# Minibinder variants against a Bauldia phasin family protein

The target was a phasin family protein from Bauldia.

Target sequence: MPSTPFEIPEQIREMADRTVEQARKAIGQYIDATQKAVADAEGSARTVRDSAADVGRQALAFVEDNVSASFDFAHRVLQARTVEEIAALQREFLTKQMASLSEQGKSLGEMAGRATSEAMSKIKK

Starting binder: SFLGLIKFSFDTPIKALKLLIDEAKKHGYSDDHEFVKALKEAVINVEDEKEKVVDEIIEEEKNN

Predicted structure:
């Protein structure tokens, strides 16, 4: 049996959308500030170890991607009209996020392995 | 850490869904409204998936 569409006043949708967008913006600004602080520290440091900073930068990029996906999900849920639509959006989000996190873990693990190999090469003569 | 990245990636959509629930309740919708019930069910399902993934990672670390 088809479910009945939600009757949500437009004012509520607009206010909820603004609240979600404000949270996205605040988190994005925090991530951007963190990335700039890392870049400034690298510019000041003359140390050998740039591979660990690369791993950190990539991890922050993945955080930004995950935040974007999460708020895109919330925005789509806000536009949903039925319970079935929300359930489908949730399944799609969780499936994609699980795949993304698996690839992110592989990417970060491979980068960390290269950083270790580079450090060992510099120690051995 | 990767465990921290996992937890954050699930906590963010949970917080976003809870913001939507709070907004609906501010406008007089009760827990019995179908939209609020659907959002609460979504929160539970994401929380359950978070626990499942976190437990799997912890078990993998113990076995390595």
């Amino acid at each position: 049996m088809p479910s009945t569409p939600f009757e949500i006043p437009e004012q509520i949708r607009e206010m909820a959308d603004r609240t979600v967008e404000q949270a996205r913006k605040a988190i994005g600004q925090y991530i951007d500030a963190t990335q700039k602080a890392v870049a400034d520290a690298e510019g000041s440091a003359r140390t050998v170890r740039d591979s660990a900073a690369d791993v950190g930068r990539q991890a922050l990029a993945f955080v930004e991607d995950n935040v974007s996906a999460s708020f895109d999900f919330a925005h789509r849920v806000l536009q949903a009209r039925t319970v079935e639509e929300i359930a489908a959006l949730q399944r799609e989000f969780l499936t994609k996020q699980m795949a993304s996190l698996s690839e992110q873990g592989k990417s970060l693990g491979e980068m960390a392995g290269r950083a270790t190999s580079e450090a060992m090469s510099k120690i051995k003569k | 850490s990767f465990l921290g990245l996992i937890k954050f990636s699930f906590d963010t959509p949970i917080k976003a869904l809870k913001l939507l629930i709070d907004e609906a309740k501010k406008h007089g919708y009760s827990d019995d409204h179908e939209f609020v019930k659907a959002l609460k069910e979504a929160v539970i399902n994401v929380e359950d998936e978070k626990e499942k993934v976190v437990d799997e990672i912890i078990e993998e670390e113990k076995n390595n």

All structures and binding outcomes here were computed, not measured in experiments.

## The ends of helix 1 and the middle of helix 2

The first mutant was F2W+E41L. Binder F2, at the start of helix 1, lay against target G105, while binder E41 in helix 2 only grazed target Q90. The pair scored far below the starting design, which remained the baseline. The model could not place the mutant reliably, so neither mutation could be singled out as the cause.

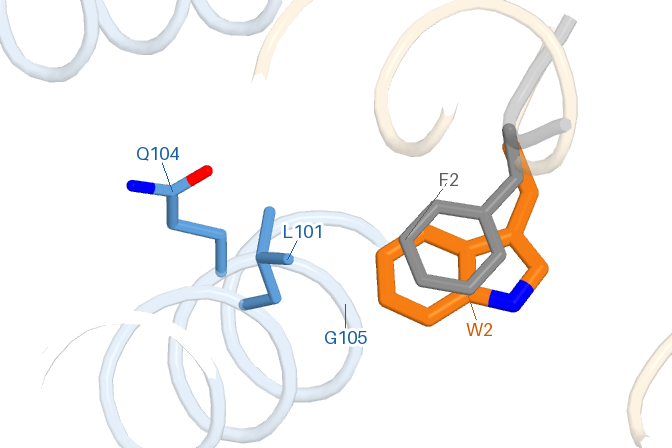
F2W near target L101, Q104 and G105, with the old side chain in gray, the new one in orange and target residues in blue. Only one of the repeated predictions is pictured each time, with dashes for its possible hydrogen bonds; some don't hold up in repeat predictions, and the text doesn't count them.

F2N+H27Y changed both ends of helix 1, where binder F2 met target G105 and binder H27 rested on target I12 and M15. By the model, this mutant was much less likely to bind. Its position on the target was uncertain. Lost nonpolar surface at position 2 or extra bulk at 27 may have been responsible.

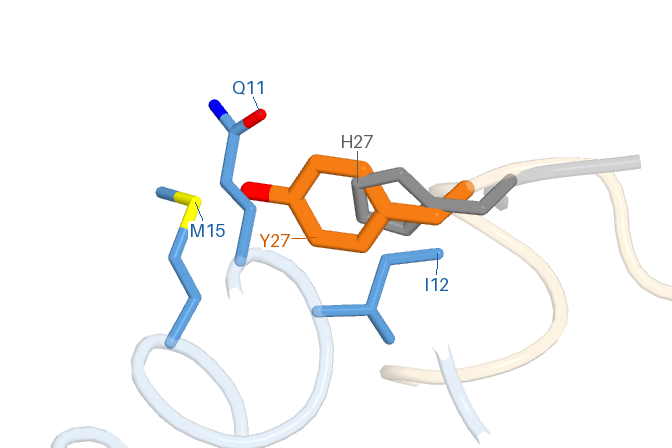
H27Y beside target Q11, I12 and M15.

A42L enlarged a helix 2 alanine that lightly touched target I86 and Q90. It scored far below the baseline, and no dependable bound structure emerged. Leucine was apparently hard to accommodate in this particular sequence, but there were no contacts to show why.

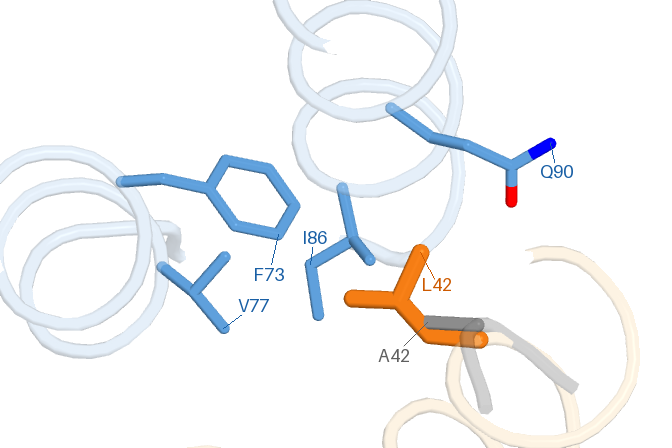
A42L among target F73, V77, I86 and Q90.

In F2E+Y29D, acids replaced two aromatic residues. Binder F2 had covered target G105, and Y29 in the binder's loop had packed against target P9 and I12 while hydrogen bonding to the backbone of target E7. Binding became far less likely by the model, which found no convincing arrangement. Charged groups plausibly suited these largely nonpolar patches poorly.

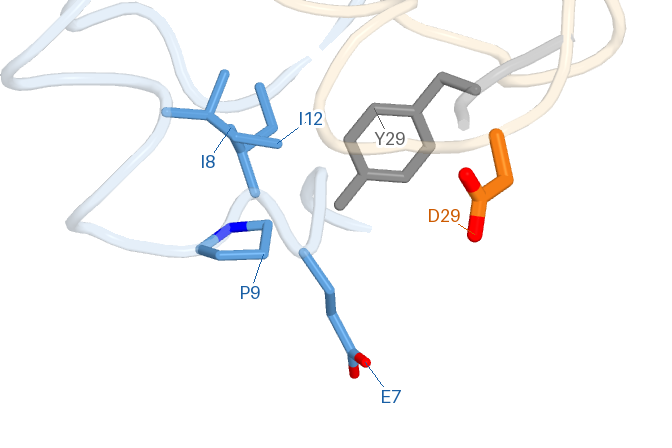
Y29D laid onto the earlier design's pose, near target E7, I8, P9 and I12.

## Around the target's N-terminal segment

A24L lengthened a helix 1 residue that had no consistent contact with the target. The mutant scored above the starting design and became the baseline. Binder L24 just reached target I8 and I12, while binder Y29 lost its hydrogen bond to the backbone of target E7. Leucine may have filled space beside the isoleucines, although such light contact explained the gain only in part.

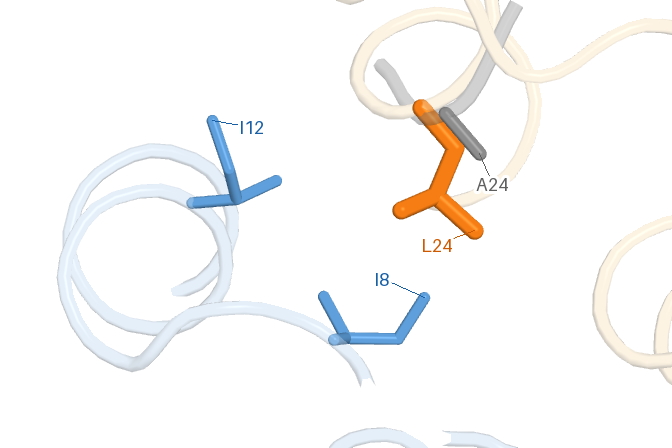
A24L next to target I8 and I12.

F10W+F35Y altered binder F10, which lay on target L101, and binder F35, which sat among target F6, I8, L78 and I86. The result scored below the baseline. Yet W10 added target L94, Q97 and M98, Y35 hydrogen bonded to the backbone of target V77 and L78, and binder S9 gained a hydrogen bond to target N66. These contacts did not explain the decline; the cost of burying a hydroxyl or fitting a larger ring may have outweighed them.

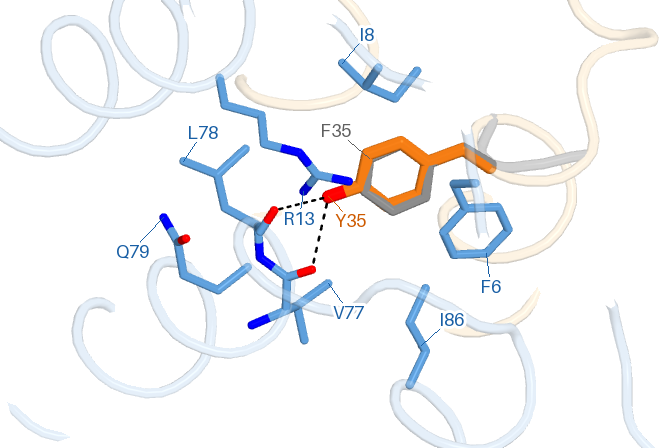
F35Y surrounded by target F6, I8, V77, L78 and I86.

F35Q+A42Y put an amide into that same nonpolar cluster and a large ring in place of binder A42, which skimmed target I86 and Q90. The model rated it much less likely to bind and gave no trustworthy complex. Loss of the phenyl ring's packing and crowding by tyrosine were both reasonable explanations.

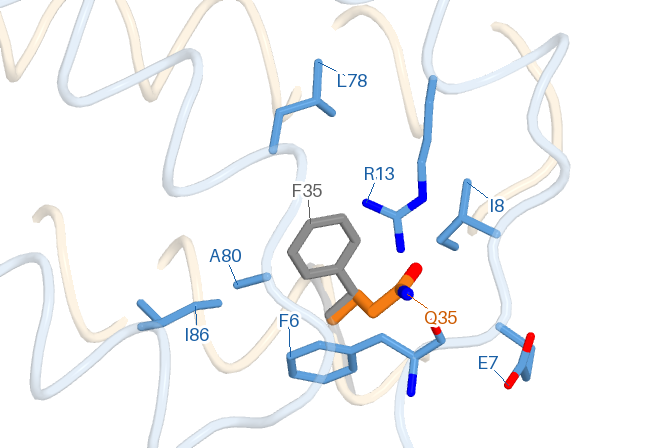
F35Q laid onto the earlier design's pose, among target F6, I8, L78 and I86.

H27M+V46M replaced binder H27, which contacted target I12 and M15, and binder V46, which brushed target L94. This mutant fell far below the baseline. M27 met target I8 and I12, and M46 reached target F73, F93 and L94. Meanwhile binder L20 left target V20, and binder E23 lost both its contact with target A16 and its hydrogen bond to target T19. The methionines may together have shifted helix 1 against the target.

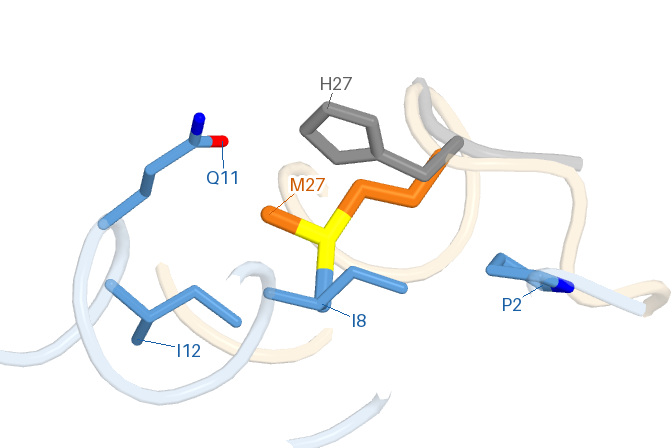
H27M near target P2, I8, Q11 and I12, with the old binder laid onto the new pose.

Next came L19I+Y29N. Binder L19 made marginal contact with target A23, and binder Y29 now leaned on target I8 and I12. The mutant was far less likely to bind, by the model, and could not be positioned with confidence. Removing the tyrosine ring may have uncovered the isoleucines, though a cost from the β-branched residue at 19 could not be excluded.

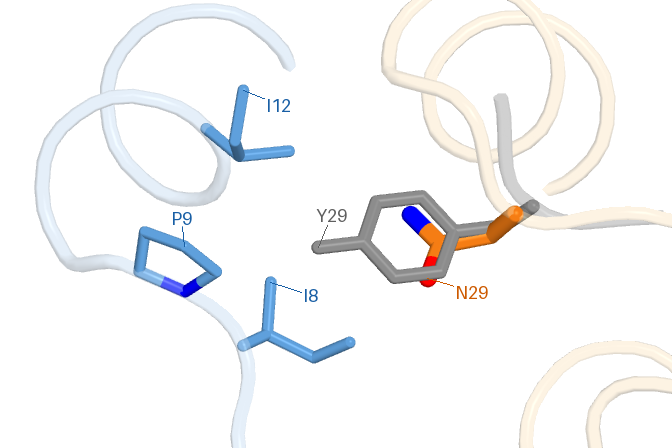
Y29N laid onto the earlier design's pose, beside target I8, P9 and I12.

H33F+A42L changed binder H33, a loop residue just touching target I8, along with binder A42, still at the edge of target I86 and Q90. It scored above the baseline, and both mutations were carried forward with A24L. F33 packed against target I8 as binder Y29 gave up that contact, and L42 nestled among target F73, V77, I86 and Q90. Fuller nonpolar packing probably helped. Because A42L alone had scored far below the starting design, its effect seemed to depend on L24, F33 or both.

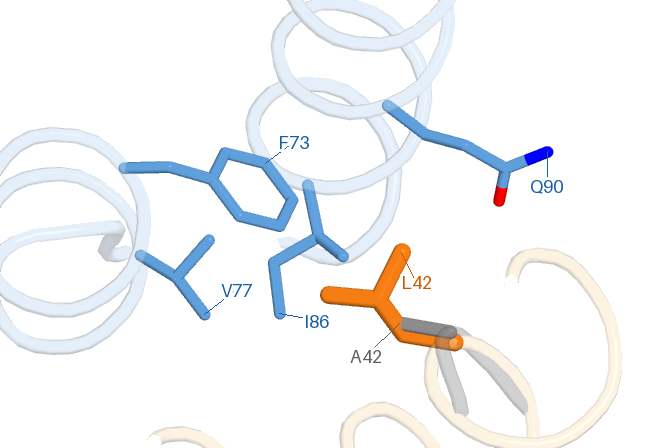
A42L, made alongside H33F, facing target F73, V77, I86 and Q90.

## The first turns of helix 1 and contacts along helix 2

L5I moved the branch point of a binder side chain that rested on target V63. It scored about level with the baseline and was not kept. I5 contacted target A59 instead, and binder F2 picked up target Q104, which suggested an even trade of contacts.

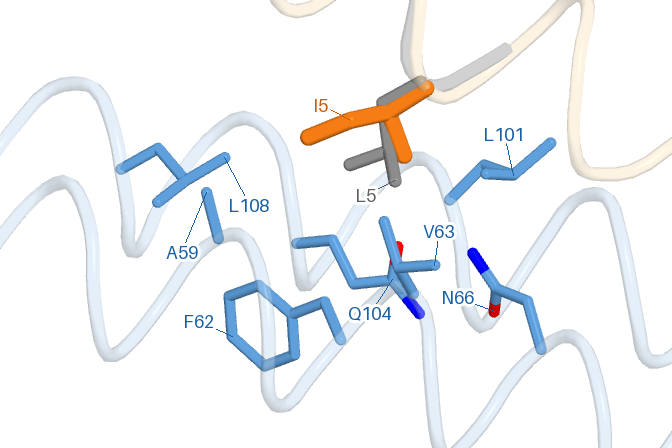
L5I near target A59, F62, V63 and Q104.

T12N+F33D altered binder T12, seated against target V67, S70 and F71, and binder F33, on target I8. By the model, binding was much less likely, and no reliable placement was found. Asparagine lacked threonine's methyl group and aspartate brought charge toward an isoleucine, so either could have spoiled the packing.

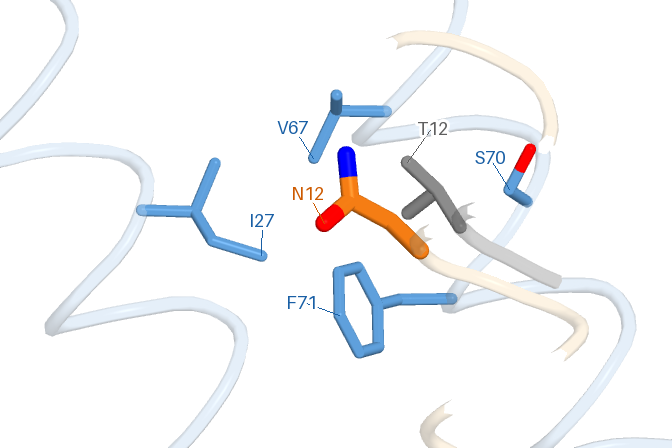
T12N beside target I27, V67, S70 and F71.

N45D turned an amide into an acid where binder N45 packed against target Q90 and hydrogen bonded to it. This single mutation scored far below the baseline. D45 kept only a glancing contact with Q90, and binder F10 came away from target L101. As the two side chains were similar in size, the likely cause was the lost hydrogen bond donor or the added charge.

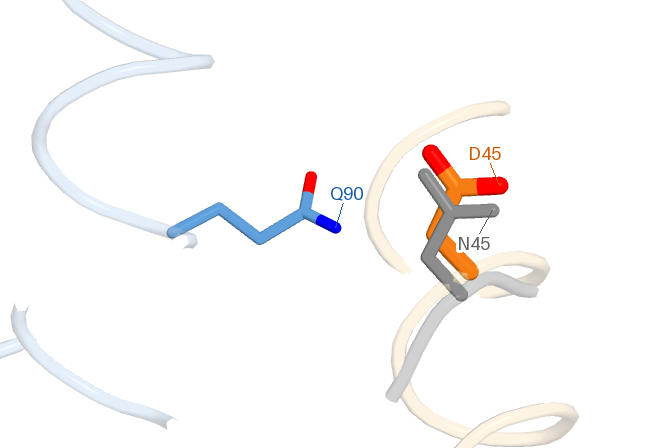
N45D opposite target Q90.

F2W was then made alone, with binder F2 lying across target L101 and G105. The model judged it less likely to bind than the baseline. W2 touched the same residues, so the contacts offered no clear reason. The larger indole may simply have fitted less neatly over the glycine.

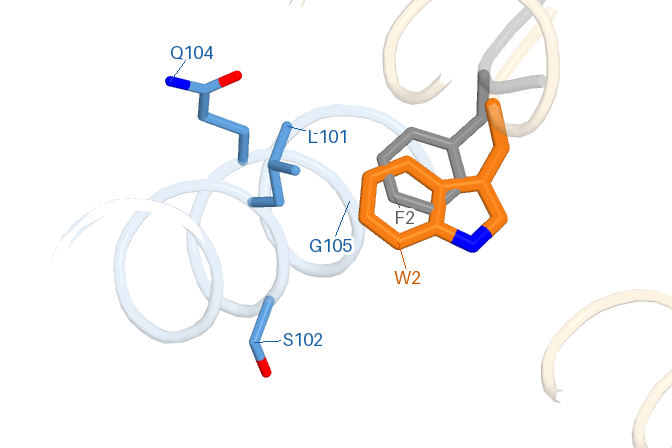
F2W alongside target L101, S102, Q104 and G105.

F2W+F35M combined that mutation with a change at binder F35, which contacted target I8, L78 and I86. The pair scored far below the baseline. W2 again lay on target L101 and G105, while M35 touched target F6, I8 and L78 but not I86. The drop exceeded that of F2W alone, suggesting that flexible methionine was a poor substitute for the ring at 35.

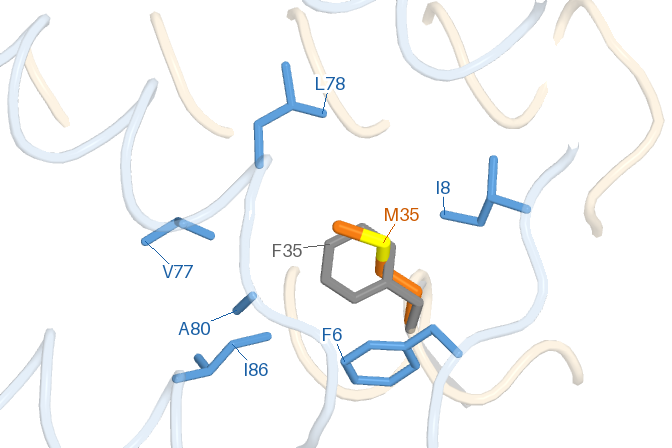
F35M among target F6, I8, V77, L78 and I86.

## The binding face of helix 1

L20I reshaped a binder residue lying between target A16, V20, A74 and L78. The mutant was more likely to bind, by the model, and became the baseline. I20 retained all those contacts except A16, and binder P13 gained target F73. Isoleucine's shape may have let the helix settle more closely elsewhere along its length.

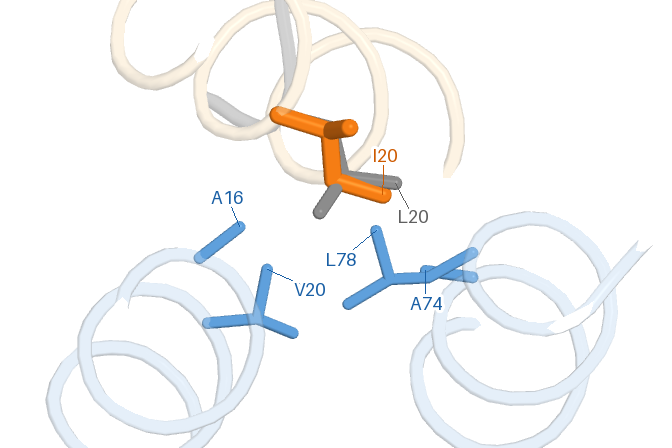
L20I between target A16, V20, A74 and L78.

T12A+P13Q changed two neighbors: binder T12, against target V67, S70 and F71, and binder P13, against target S70, F73 and F93. It scored far below the baseline. A12 only skimmed its former partners, and Q13 lacked the F73 contact. Binder S9 gained a backbone hydrogen bond with target S70, but binder N45 lost both its bond and its packing with target Q90. Shrinking one side chain while lengthening the next probably unsettled the fit as far away as helix 2.

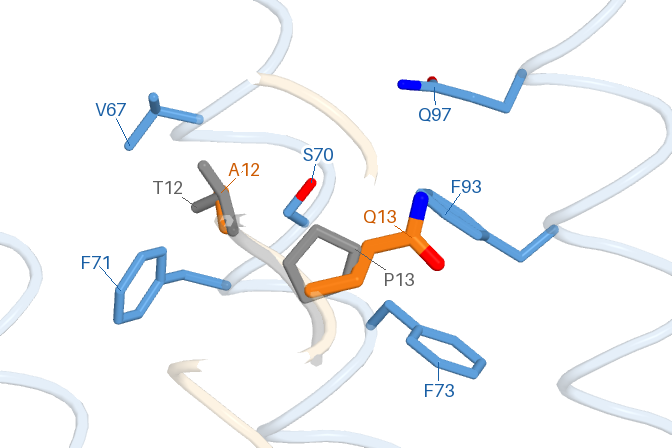
T12A+P13Q facing target V67, S70, F71, F73 and F93.

L5F introduced a ring where binder L5 now touched target F62, V63 and Q104. The modelled likelihood of binding hardly changed, and leucine stayed. F5 kept the same partners. Binder S9 gained hydrogen bonds with target N66 and Q97, the latter through backbone, and binder F10 reached Q97. However, binder F2, S9 and P13 lost packing against target L101, N66 and F73, respectively. The gains and losses appeared to cancel.

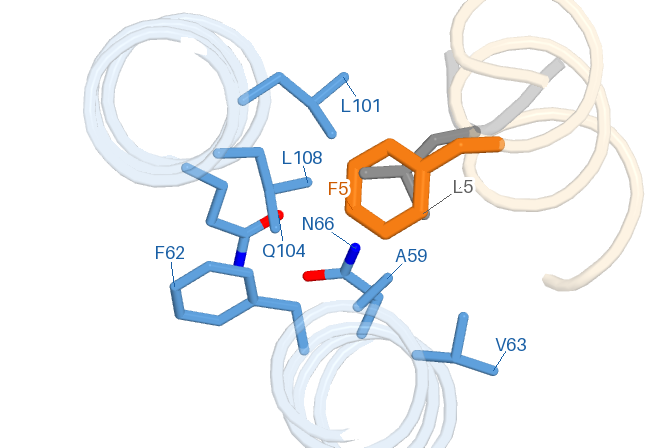
L5F near target F62, V63, N66, L101 and Q104.

P13W+I20Y placed large aromatics at binder P13, which met target S70, F73 and F93, and binder I20, which met target V20, A74 and L78. The mutant scored far below the baseline, with no well-defined complex. One or both rings were probably too large for these closely packed sites.

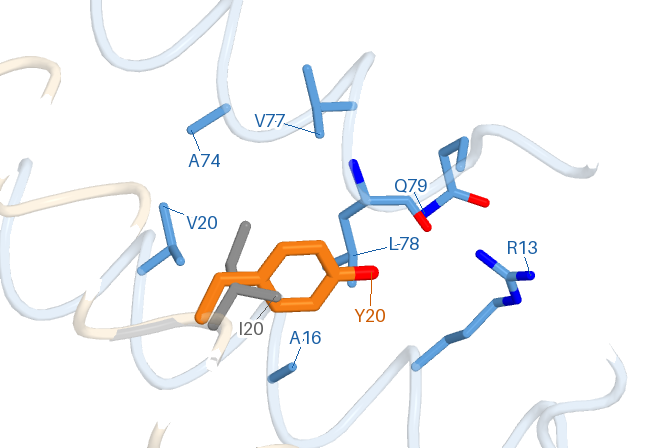
I20Y laid onto the earlier design's pose, among target A16, V20, A74, V77 and L78.

## The whole interface

The best design was A24L+H33F+A42L+L20I. It scored far above the starting binder, and its interface was predicted with confidence.

Final binder: SFLGLIKFSFDTPIKALKLIIDELKKHGYSDDFEFVKALKELVINVEDEKEKVVDEIIEEEKNN

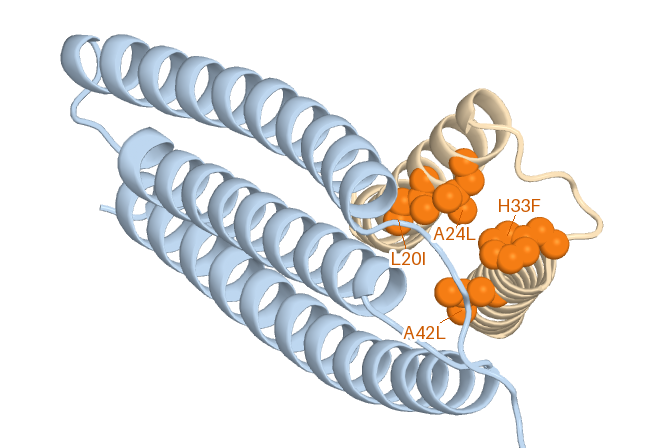
The final complex, with the target in pale blue, the binder in pale orange and side chains that differ from the start as orange spheres.

The predictions favored a mostly nonpolar face with closely matched side chain sizes. At its center, they preferred compact binder T12 and P13 against target V67, S70, F71, F73 and F93, and isoleucine over leucine at binder position 20, against target V20, A74 and L78. Phenylalanine suited binder position 2 better than tryptophan, while position 5 accepted leucine, isoleucine or phenylalanine about equally.

Around target I8, the model favored hydrophobic cover from binder L24, F33 and F35, with F35 also reaching target F6, L78 and I86. Binder L42 suited the pocket at target F73, V77 and I86 when L24 and F33 were present. The clearest polar preference was for binder N45, a neutral amide hydrogen bonded to target Q90. Binder E23 also bonded to target T19, but was never varied.

The predictions argued against an acid at binder position 45 and against replacing F35. With less certainty, since the mutations came in pairs, they also disfavored small polar or acidic residues at 2, 29 and 33, and large aromatics at 13, 20 and 42. Extra contacts alone did not make predicted binding stronger, particularly when they came at the expense of packing elsewhere.